# Side-chain replacements in a minibinder against an Oligoflexus phosphoglycerate mutase family protein

A leucine on the face of a helix, flanked by charged side chains, marked the binding site on the target, a phosphoglycerate mutase family protein from Oligoflexus sp. All structures and outcomes described here were computed, and none was tested experimentally.

Target sequence: MKKYLLLGLWLLAAKAYAFQTVFIVRHAEKQDDSKDPGLSLKGKSRALDLATHLKDAGVKAIYVTEYQRTQKTAEPLAEVLGIKPEMTDKDLAKFAAKLLADKSSDAALIVGHSNTVPDLVKALGVPVNWTIADTEFDRLIIVTLAKPAPVTTVLRY

Starting binder, 63 residues in three helices: MDYNLSEEDARIVRRIAERIVELYSDERVAIREALYYVGESASEEIRAALEEEVRAVAARRRQ

Here is the predicted structure of the unmutated complex.
Amino acid sequence: MKKYLLLGLWLLAAKAYAFQTVFIVRHAEKQDDSKDPGLSLKGKSRALDLATHLKDAGVKAIYVTEYQRTQKTAEPLAEVLGIKPEMTDKDLAKFAAKLLADKSSDAALIVGHSNTVPDLVKALGVPVNWTIADTEFDRLIIVTLAKPAPVTTVLRY
Amino acid sequence: MDYNLSEEDARIVRRIAERIVELYSDERVAIREALYYVGESASEEIRAALEEEVRAVAARRRQ
């Protein structure tokens, strides 16, 4: 009885010190300029690269938009992990508040657009002095929701 | 590799094959998943090259 109580307290303490990690990317390369295209062959390759990079990163939630390109970018990781993607909130401040309120040690993947990704990062409390160019698809933004301020790392993939 | 592919497409096909085998260790599953993933919109040349490349990558990883 006492042994299992101490184990239970240990697990609760471990959760109290964990940080949520948020992985944020723009959707991969589009097939064409039609209204709602899927991914090009290059974009499909990029989506697989994303899955191999994140498969062991502790992702428990995946967020996409109504557009195929974001859904298809997340699809390989979602299938590997058995996660059903959820929709982002078009109100990015509300969505950022949801992510900030999550006290789990889990990570999330968010796939957005060249204009919404910088806005989301800013809404999470990270200073943003950059943009994502129309030809840029390789930025992996890693936000650790730490106190007193979030920590950001940027990789290229 | 099929000579009807551009150099860029051939490079991308090899990359897809490498990633698919990394995600799906069973060769038959990897081939099926790779062909499903690129879909019927991919040319016959891309699909054939991809299957060949997945087999090659899987064989190398077993050795």
């Amino acid at each position: 009885m006492k042994k299992y109580l101490l184990l239970g307290l240990w697990l609760l303490a471990a959760k109290a010190y964990a940080f949520q990690t948020v992985f944020i990317v723009r959707h991969a390369e589009k097939q064409d300029d039609s209204k709602d295209p899927g991914l090009s062959l290059k974009g499909k390759s990029r989506a697989l690269d994303l899955a191999t990079h994140l498969k062991d990163a502790g992702v428990k939630a995946i967020y996409v938009t109504e557009y195929q390109r974001t859904q298809k970018t997340a699809e390989p990781l979602a299938e590997v992990l058995g996660i059903k993607p959820e929709m982002t909130d078009k109100d990015l401040a509300k969505f950022a508040a949801k992510l900030l309120a999550d006290k789990s040690s889990d990570a999330a993947l968010i796939v957005g657009h060249s204009n919404t990704v910088p806005d989301l990062v800013k809404a999470l409390g990270v200073p943003v002095n950059w943009t994502i160019a129309d030809t840029e698809f390789d930025r992996l933004i890693i936000v650790t929701l730490a106190k007193p301020a979030p920590v950001t790392t940027v990789l290229r993939y | 590799m099929d000579y009807n592919l551009s150099e860029e497409d051939a490079r991308i096909v090899r990359r897809i094959a490498e990633r698919i085998v990394e995600l799906y260790s069973d060769e038959r599953v990897a081939i099926r998943e790779a062909l499903y993933y690129v879909g019927e919109s991919a040319s016959e040349e891309i699909r054939a090259a991809l299957e060949e490349e997945v087999r090659a990558v899987a064989a190398r990883r077993r050795q």

That leucine, target Leu48, was covered by binder Ile16, Arg19, Ile20 and Tyr37. Each variant was made from, and compared with, the best design so far, called the reference. All replacements were in the binder.

## Helix 1 and the surface from target Leu41 to Asp49

Should Asp9Gln + Ile46Pro be adopted, the target was predicted to be held far more weakly. Binder Ile46 had rested against target Leu41, which proline only grazed, and Gln9 lost the marginal contact of Asp9. Proline may also have disturbed helix 3.

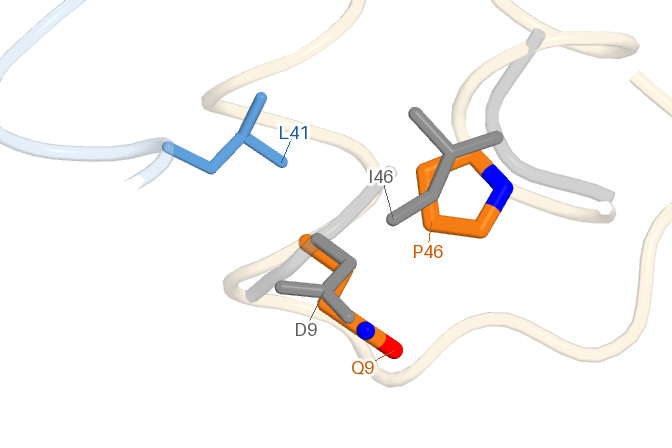
Ile46Pro and Asp9Gln near target Leu41, with old side chains gray, new ones orange and target residues blue. Dashes in these pictures mark polar contacts in a single prediction; the description keeps to bonds found in a majority of the models.

Incorporating Arg15His + Ile16Trp + Arg19Lys + Leu23Ile was expected to reduce affinity sharply. Both binder arginines had formed salt bridges with target Asp49, and Ile16 had lain against target Leu41, Ser45 and Leu48. The variant could not be placed reliably, so no new contacts were available to explain the loss.

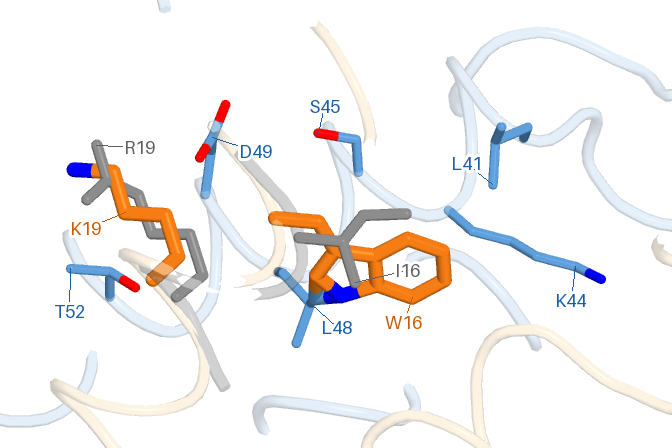
Ile16Trp and Arg19Lys beside target Leu41, Ser45, Leu48, Asp49 and Thr52.

If Ile12Leu + Tyr24Glu were made, modelled binding would probably be improved, and this variant became the reference. Binder Leu12 met target Leu41 and Lys42 as isoleucine had, while Glu24 gave up glancing contacts with target Glu79 and Val80. The contacts did not explain the gain.

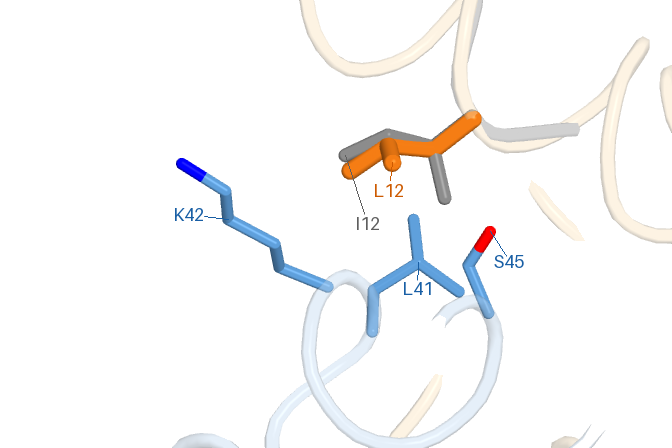
Ile12Leu beside target Leu41, Lys42 and Ser45.

In silico, Leu12Gln + Arg15Ala + Tyr37Met + Val38Asp lowered affinity greatly. Binder Gln12 added a hydrogen bond to target Ser45, but Ala15 could not pair with target Asp49, positions 37 and 38 lost their hold on target Lys44, and the binder shifted. The new bond was apparently poor compensation for losses on both helices.

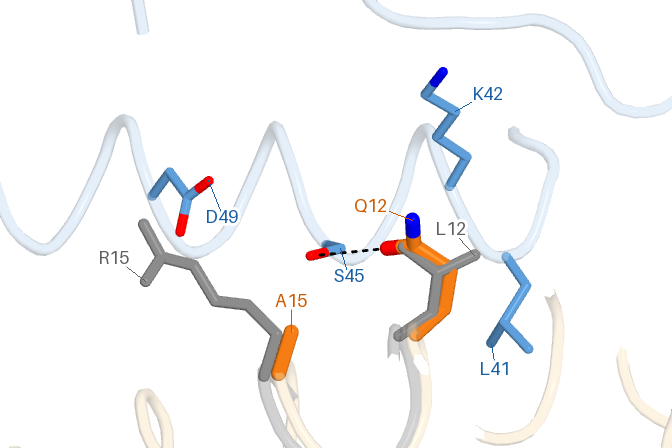
Leu12Gln and Arg15Ala near target Leu41, Lys42, Ser45 and Asp49.

The model suggested that Asp9Trp + Leu12Tyr + Arg15Asn + Leu23Met severely hindered recognition of the target. Both new rings lay against target Leu41, and binder Asn15 hydrogen-bonded to target Ser45 and Asp49 in place of the salt bridge. Binder Arg19 also left target Thr52. Neutral hydrogen bonds may have been no substitute for the charge pair.

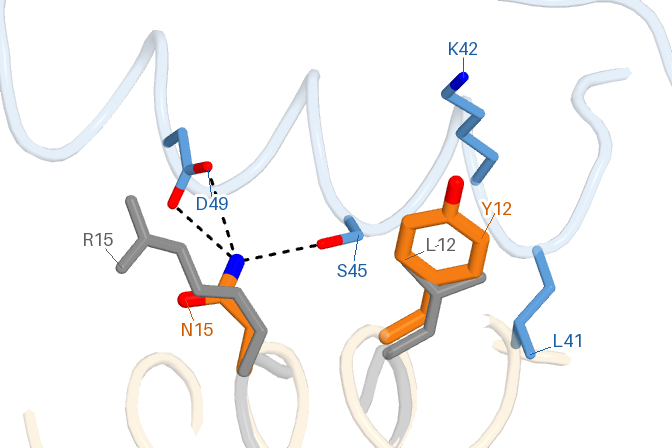
Leu12Tyr and Arg15Asn near target Leu41, Lys42, Ser45 and Asp49.

With Arg15Tyr + Ile16Lys adopted, the predicted hold on the target was far weaker. No reliable binding arrangement emerged. The pair removed a positive partner of target Asp49 and put a charge where isoleucine had met target Leu41 and Leu48, and either change could have been costly.

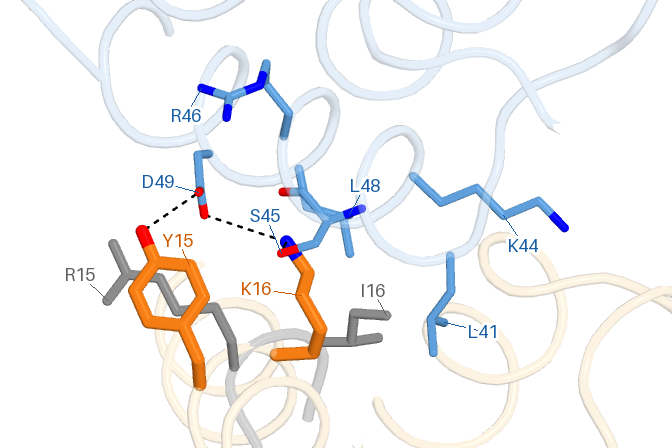
Ile16Lys and Arg15Tyr near target Leu41, Ser45, Leu48 and Asp49.

## Helix 2 and the surface between target Lys44 and Glu79

Incorporating Tyr37Phe + Ser41Asp + Val57Ala + Ala59Glu reduced computed affinity. Binder Phe37 stayed against target Lys44, Leu48 and Pro76 but, lacking a hydroxyl, lost the hydrogen bond to the Lys44 backbone. Binder Asp41 lost serine's bond to the same lysine. These losses offered the likeliest explanation, since positions 57 and 59 did not engage the target.

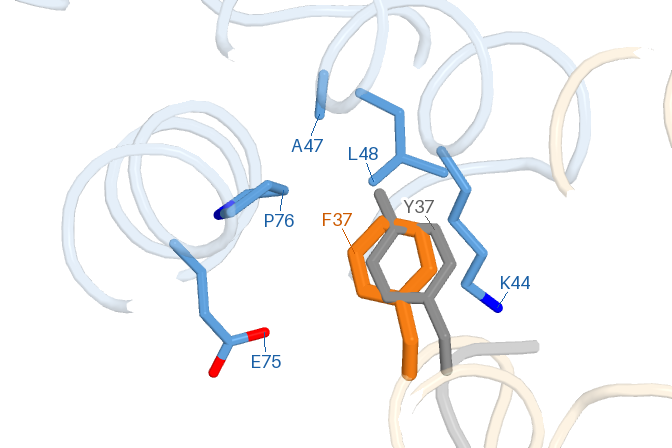
Tyr37Phe among target Lys44, Ala47, Leu48, Glu75 and Pro76.

If Ile16Met + Val21Ala + Tyr37Phe + Ile46Ala were made, modelled binding would probably be compromised. Binder Met16 additionally reached target Lys44, and Phe37 traded its hydrogen bond for contact with target Ala47 and Glu75, while Ala46 lost a faint contact with target Leu41. The broader packing did not explain the decline, and the alanines may have loosened the binder's own fold.

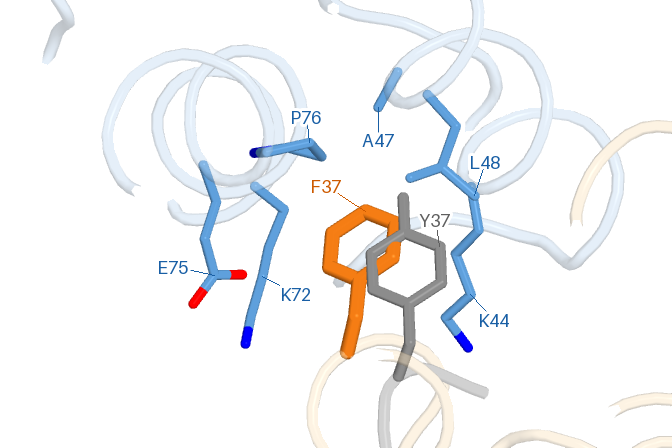
Tyr37Phe among target Lys44, Ala47, Leu48, Lys72, Glu75 and Pro76.

In silico, Ile16Met + Arg28Glu + Glu33Phe + Tyr37Phe raised affinity, and all four replacements entered the reference. Binder Met16 and Phe37 made the same contacts as in the preceding variant, and position 28 stayed out of the interface. Binder Glu33 had lacked a stable partner, whereas Phe33 lay against target Pro76 and Glu79. Exchanging an acid for a ring beside an acidic target residue plausibly helped, although that replacement was not isolated.

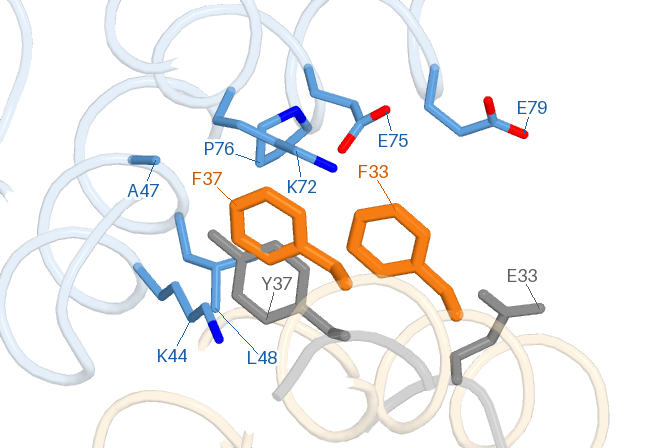
Tyr37Phe and Glu33Phe near target Lys44, Leu48, Glu75, Pro76 and Glu79.

## Helix 3 at the periphery

The model suggested that Glu44Pro + Val54Thr had little effect on recognition, and the reference was retained. Neither binder position engaged the target before or after. The hydrogen bond from binder Ser41 to target Lys44 disappeared, implying that it was dispensable here.

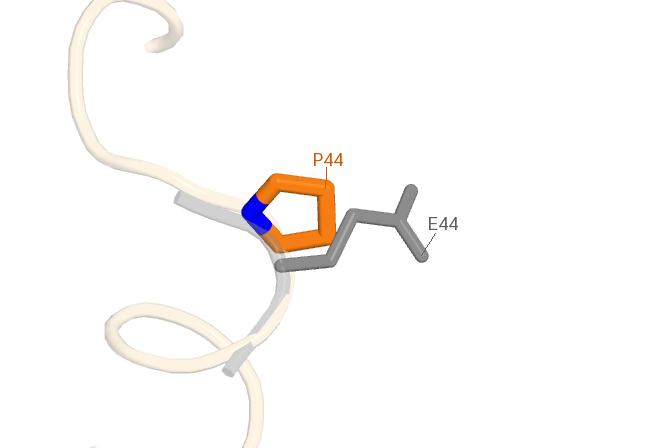
Glu44Pro in the binder, with no target residue close enough to be drawn.

## The middle of helix 1

Should Arg15Lys + Met16Ser + Ile20Asn + Glu22Asn be adopted, a far weaker hold on the target was predicted. Binder Met16 and Ile20 had covered target Leu48, with Arg15 paired to target Asp49 and Glu22 against target Thr52. The variant found no dependable placement, perhaps because small polar side chains cover a leucine poorly.

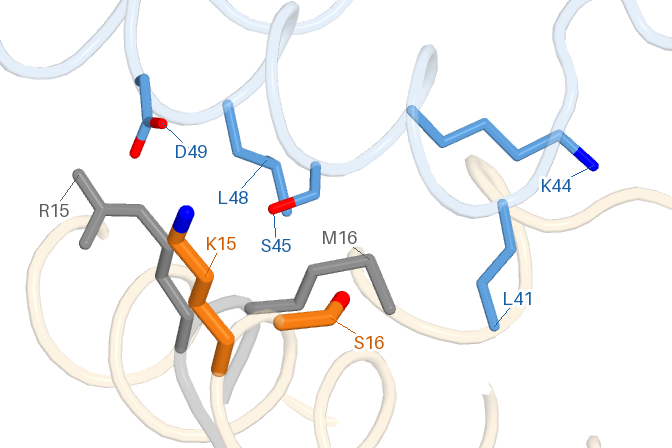
Met16Ser and Arg15Lys near target Leu41, Lys44, Ser45, Leu48 and Asp49.

Incorporating Leu12His + Arg15His + Met16Phe + Leu23Glu was expected to reduce affinity steeply. The bound arrangement was again uncertain. Possible causes included removing the arginine paired with target Asp49 and introducing an acid where binder Leu23 had met target Ala51, Thr52 and Val80.

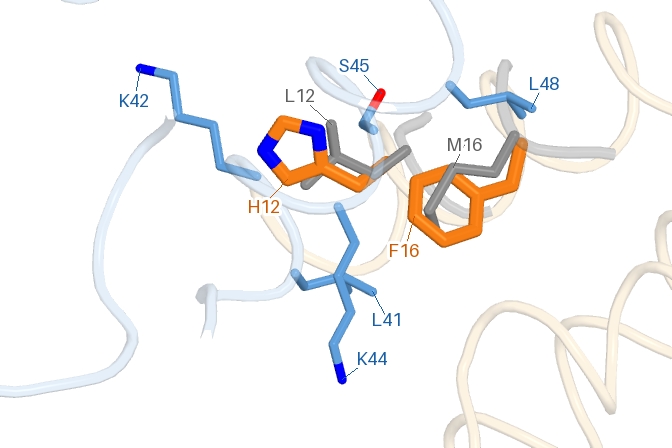
Met16Phe and Leu12His near target Leu41, Lys42, Lys44, Ser45 and Leu48.

## The contact face of helix 2

If Glu7Pro + Phe33Glu + Tyr36Lys + Glu40Pro were made, modelled binding would probably be about the same, so the reference stood. Binder Glu33 lost the ring's packing and sat near the like charge of target Glu79. Binder Lys36 exchanged tyrosine's contacts with target Glu75 for a salt bridge to that same Glu79, which may have offset the cost. Neither proline engaged the target.

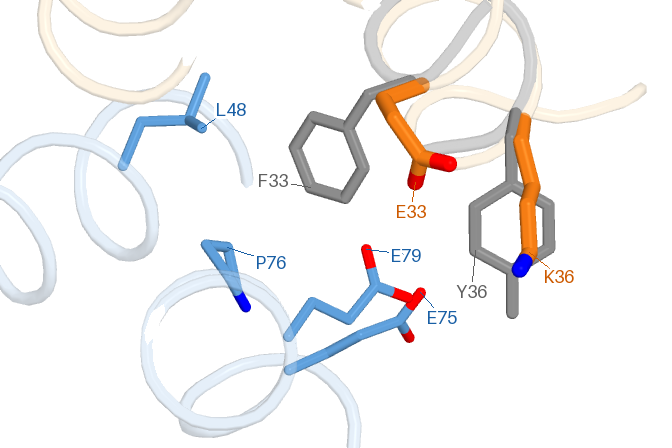
Phe33Glu and Tyr36Lys near target Leu48, Glu75, Pro76 and Glu79.

In silico, Val38Leu + Val54Thr left affinity essentially unaltered and was not carried forward. Binder Leu38 lost valine's packing against target Lys44 but kept the backbone hydrogen bond, which requires no particular side chain. Position 54 remained outside the interface.

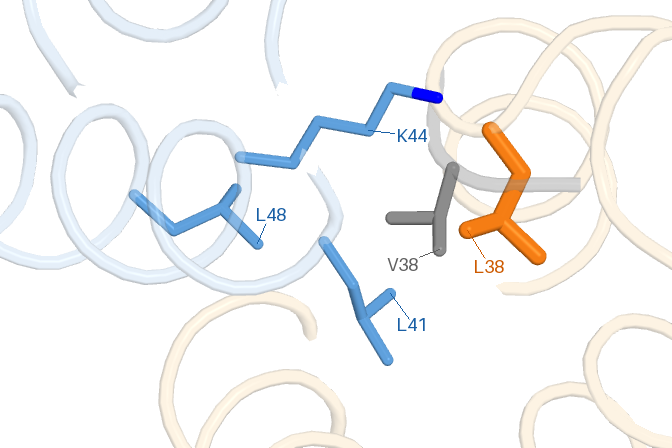
Val38Leu beside target Leu41, Lys44 and Leu48.

## Binder position 23 and the patch around target Val80

The model suggested that Asp9Glu + Leu23Asp + Tyr36Met + Phe37Leu strongly hindered recognition. Binder Asp23 gained a salt bridge to target Lys55 but left target Ala51, Thr52 and Val80. Binder Leu37 retained only target Leu48 and Pro76, Met36 lost the hydrogen bond to target Glu75, and Glu9 stayed against target Leu41. The lost packing probably outweighed the new charge pair.

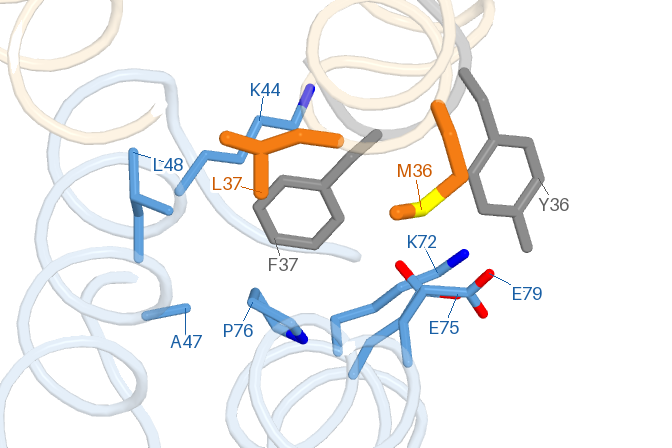
Phe37Leu and Tyr36Met near target Lys44, Ala47, Leu48, Glu75, Pro76 and Glu79.

With Arg19Ser + Ile20Tyr + Leu23Phe + Val38Met adopted, the target was predicted to be held more weakly. Binder Phe23 extended to target Leu48 and Lys55, Met38 reached target Leu41, and Tyr20 stayed on target Leu48. Binder Ser19, however, lost target Thr52 and the salt bridge to Asp49, which the added bulk apparently did not make up for.

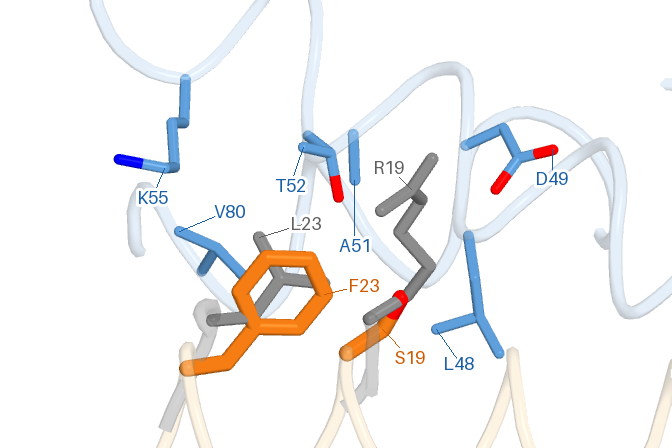
Leu23Phe and Arg19Ser near target Leu48, Asp49, Ala51, Thr52, Lys55 and Val80.

Incorporating Leu23Lys + Phe33His greatly reduced computed affinity. Binder Lys23 kept target Val80 but lost Ala51 and Thr52, while binder His33 left target Pro76 and only brushed Glu79. Other contacts lapsed too, despite a new salt bridge from binder Glu8 to target Lys42. Because Phe33 had been replaced earlier without net cost, the lysine was the likelier cause, although that earlier variant may have been compensated.

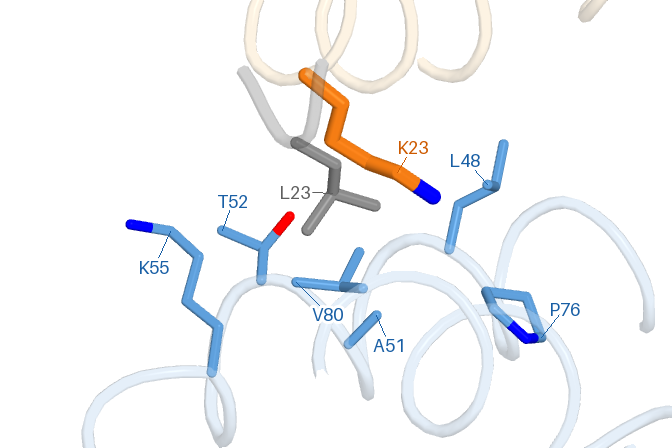
Leu23Lys near target Leu48, Ala51, Thr52, Lys55 and Val80.

## The whole interface

The best design overall carried Ile12Leu + Ile16Met + Tyr24Glu + Arg28Glu + Glu33Phe + Tyr37Phe. It was predicted to bind better than the starting design, and its interface was modelled with confidence.

Final sequence: MDYNLSEEDARLVRRMAERIVELESDEEVAIRFALYFVGESASEEIRAALEEEVRAVAARRRQ

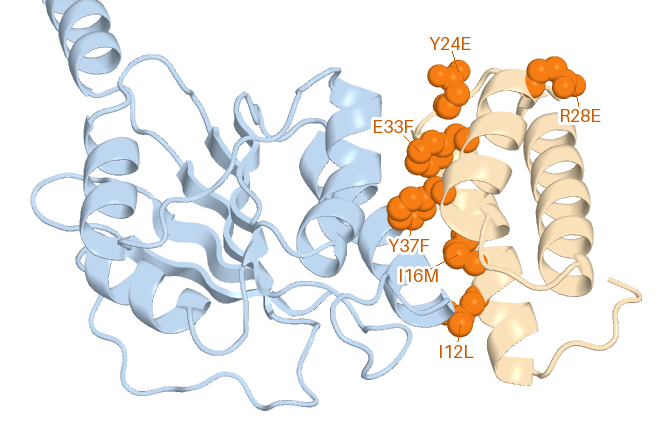
The final complex, with the target pale blue, the binder pale orange and side chains that differ from the start as orange spheres.

The predictions favored a nonpolar stripe on binder helix 1, running from target Leu41 across Leu48 to Val80: leucine at 12, methionine or isoleucine at 16, isoleucine at 20 and leucine at 23. Beside it they favored arginines at 15 and 19, paired with target Asp49. Every variant that replaced either arginine fared worse, though always with other replacements present.

On helix 2, the predictions favored an aromatic ring at 37 spanning target Lys44, Leu48 and Pro76, and a backbone hydrogen bond from position 38 to that lysine. Near target Glu79, binder Phe33 with Tyr36 and Glu33 with Lys36 served about equally. As far as combined replacements could show, the predictions disfavored charged or small polar side chains at 16, 20 and 23, loss of the ring at 37, proline or alanine at 46, and extra bulk gained at the expense of a salt bridge to target Asp49.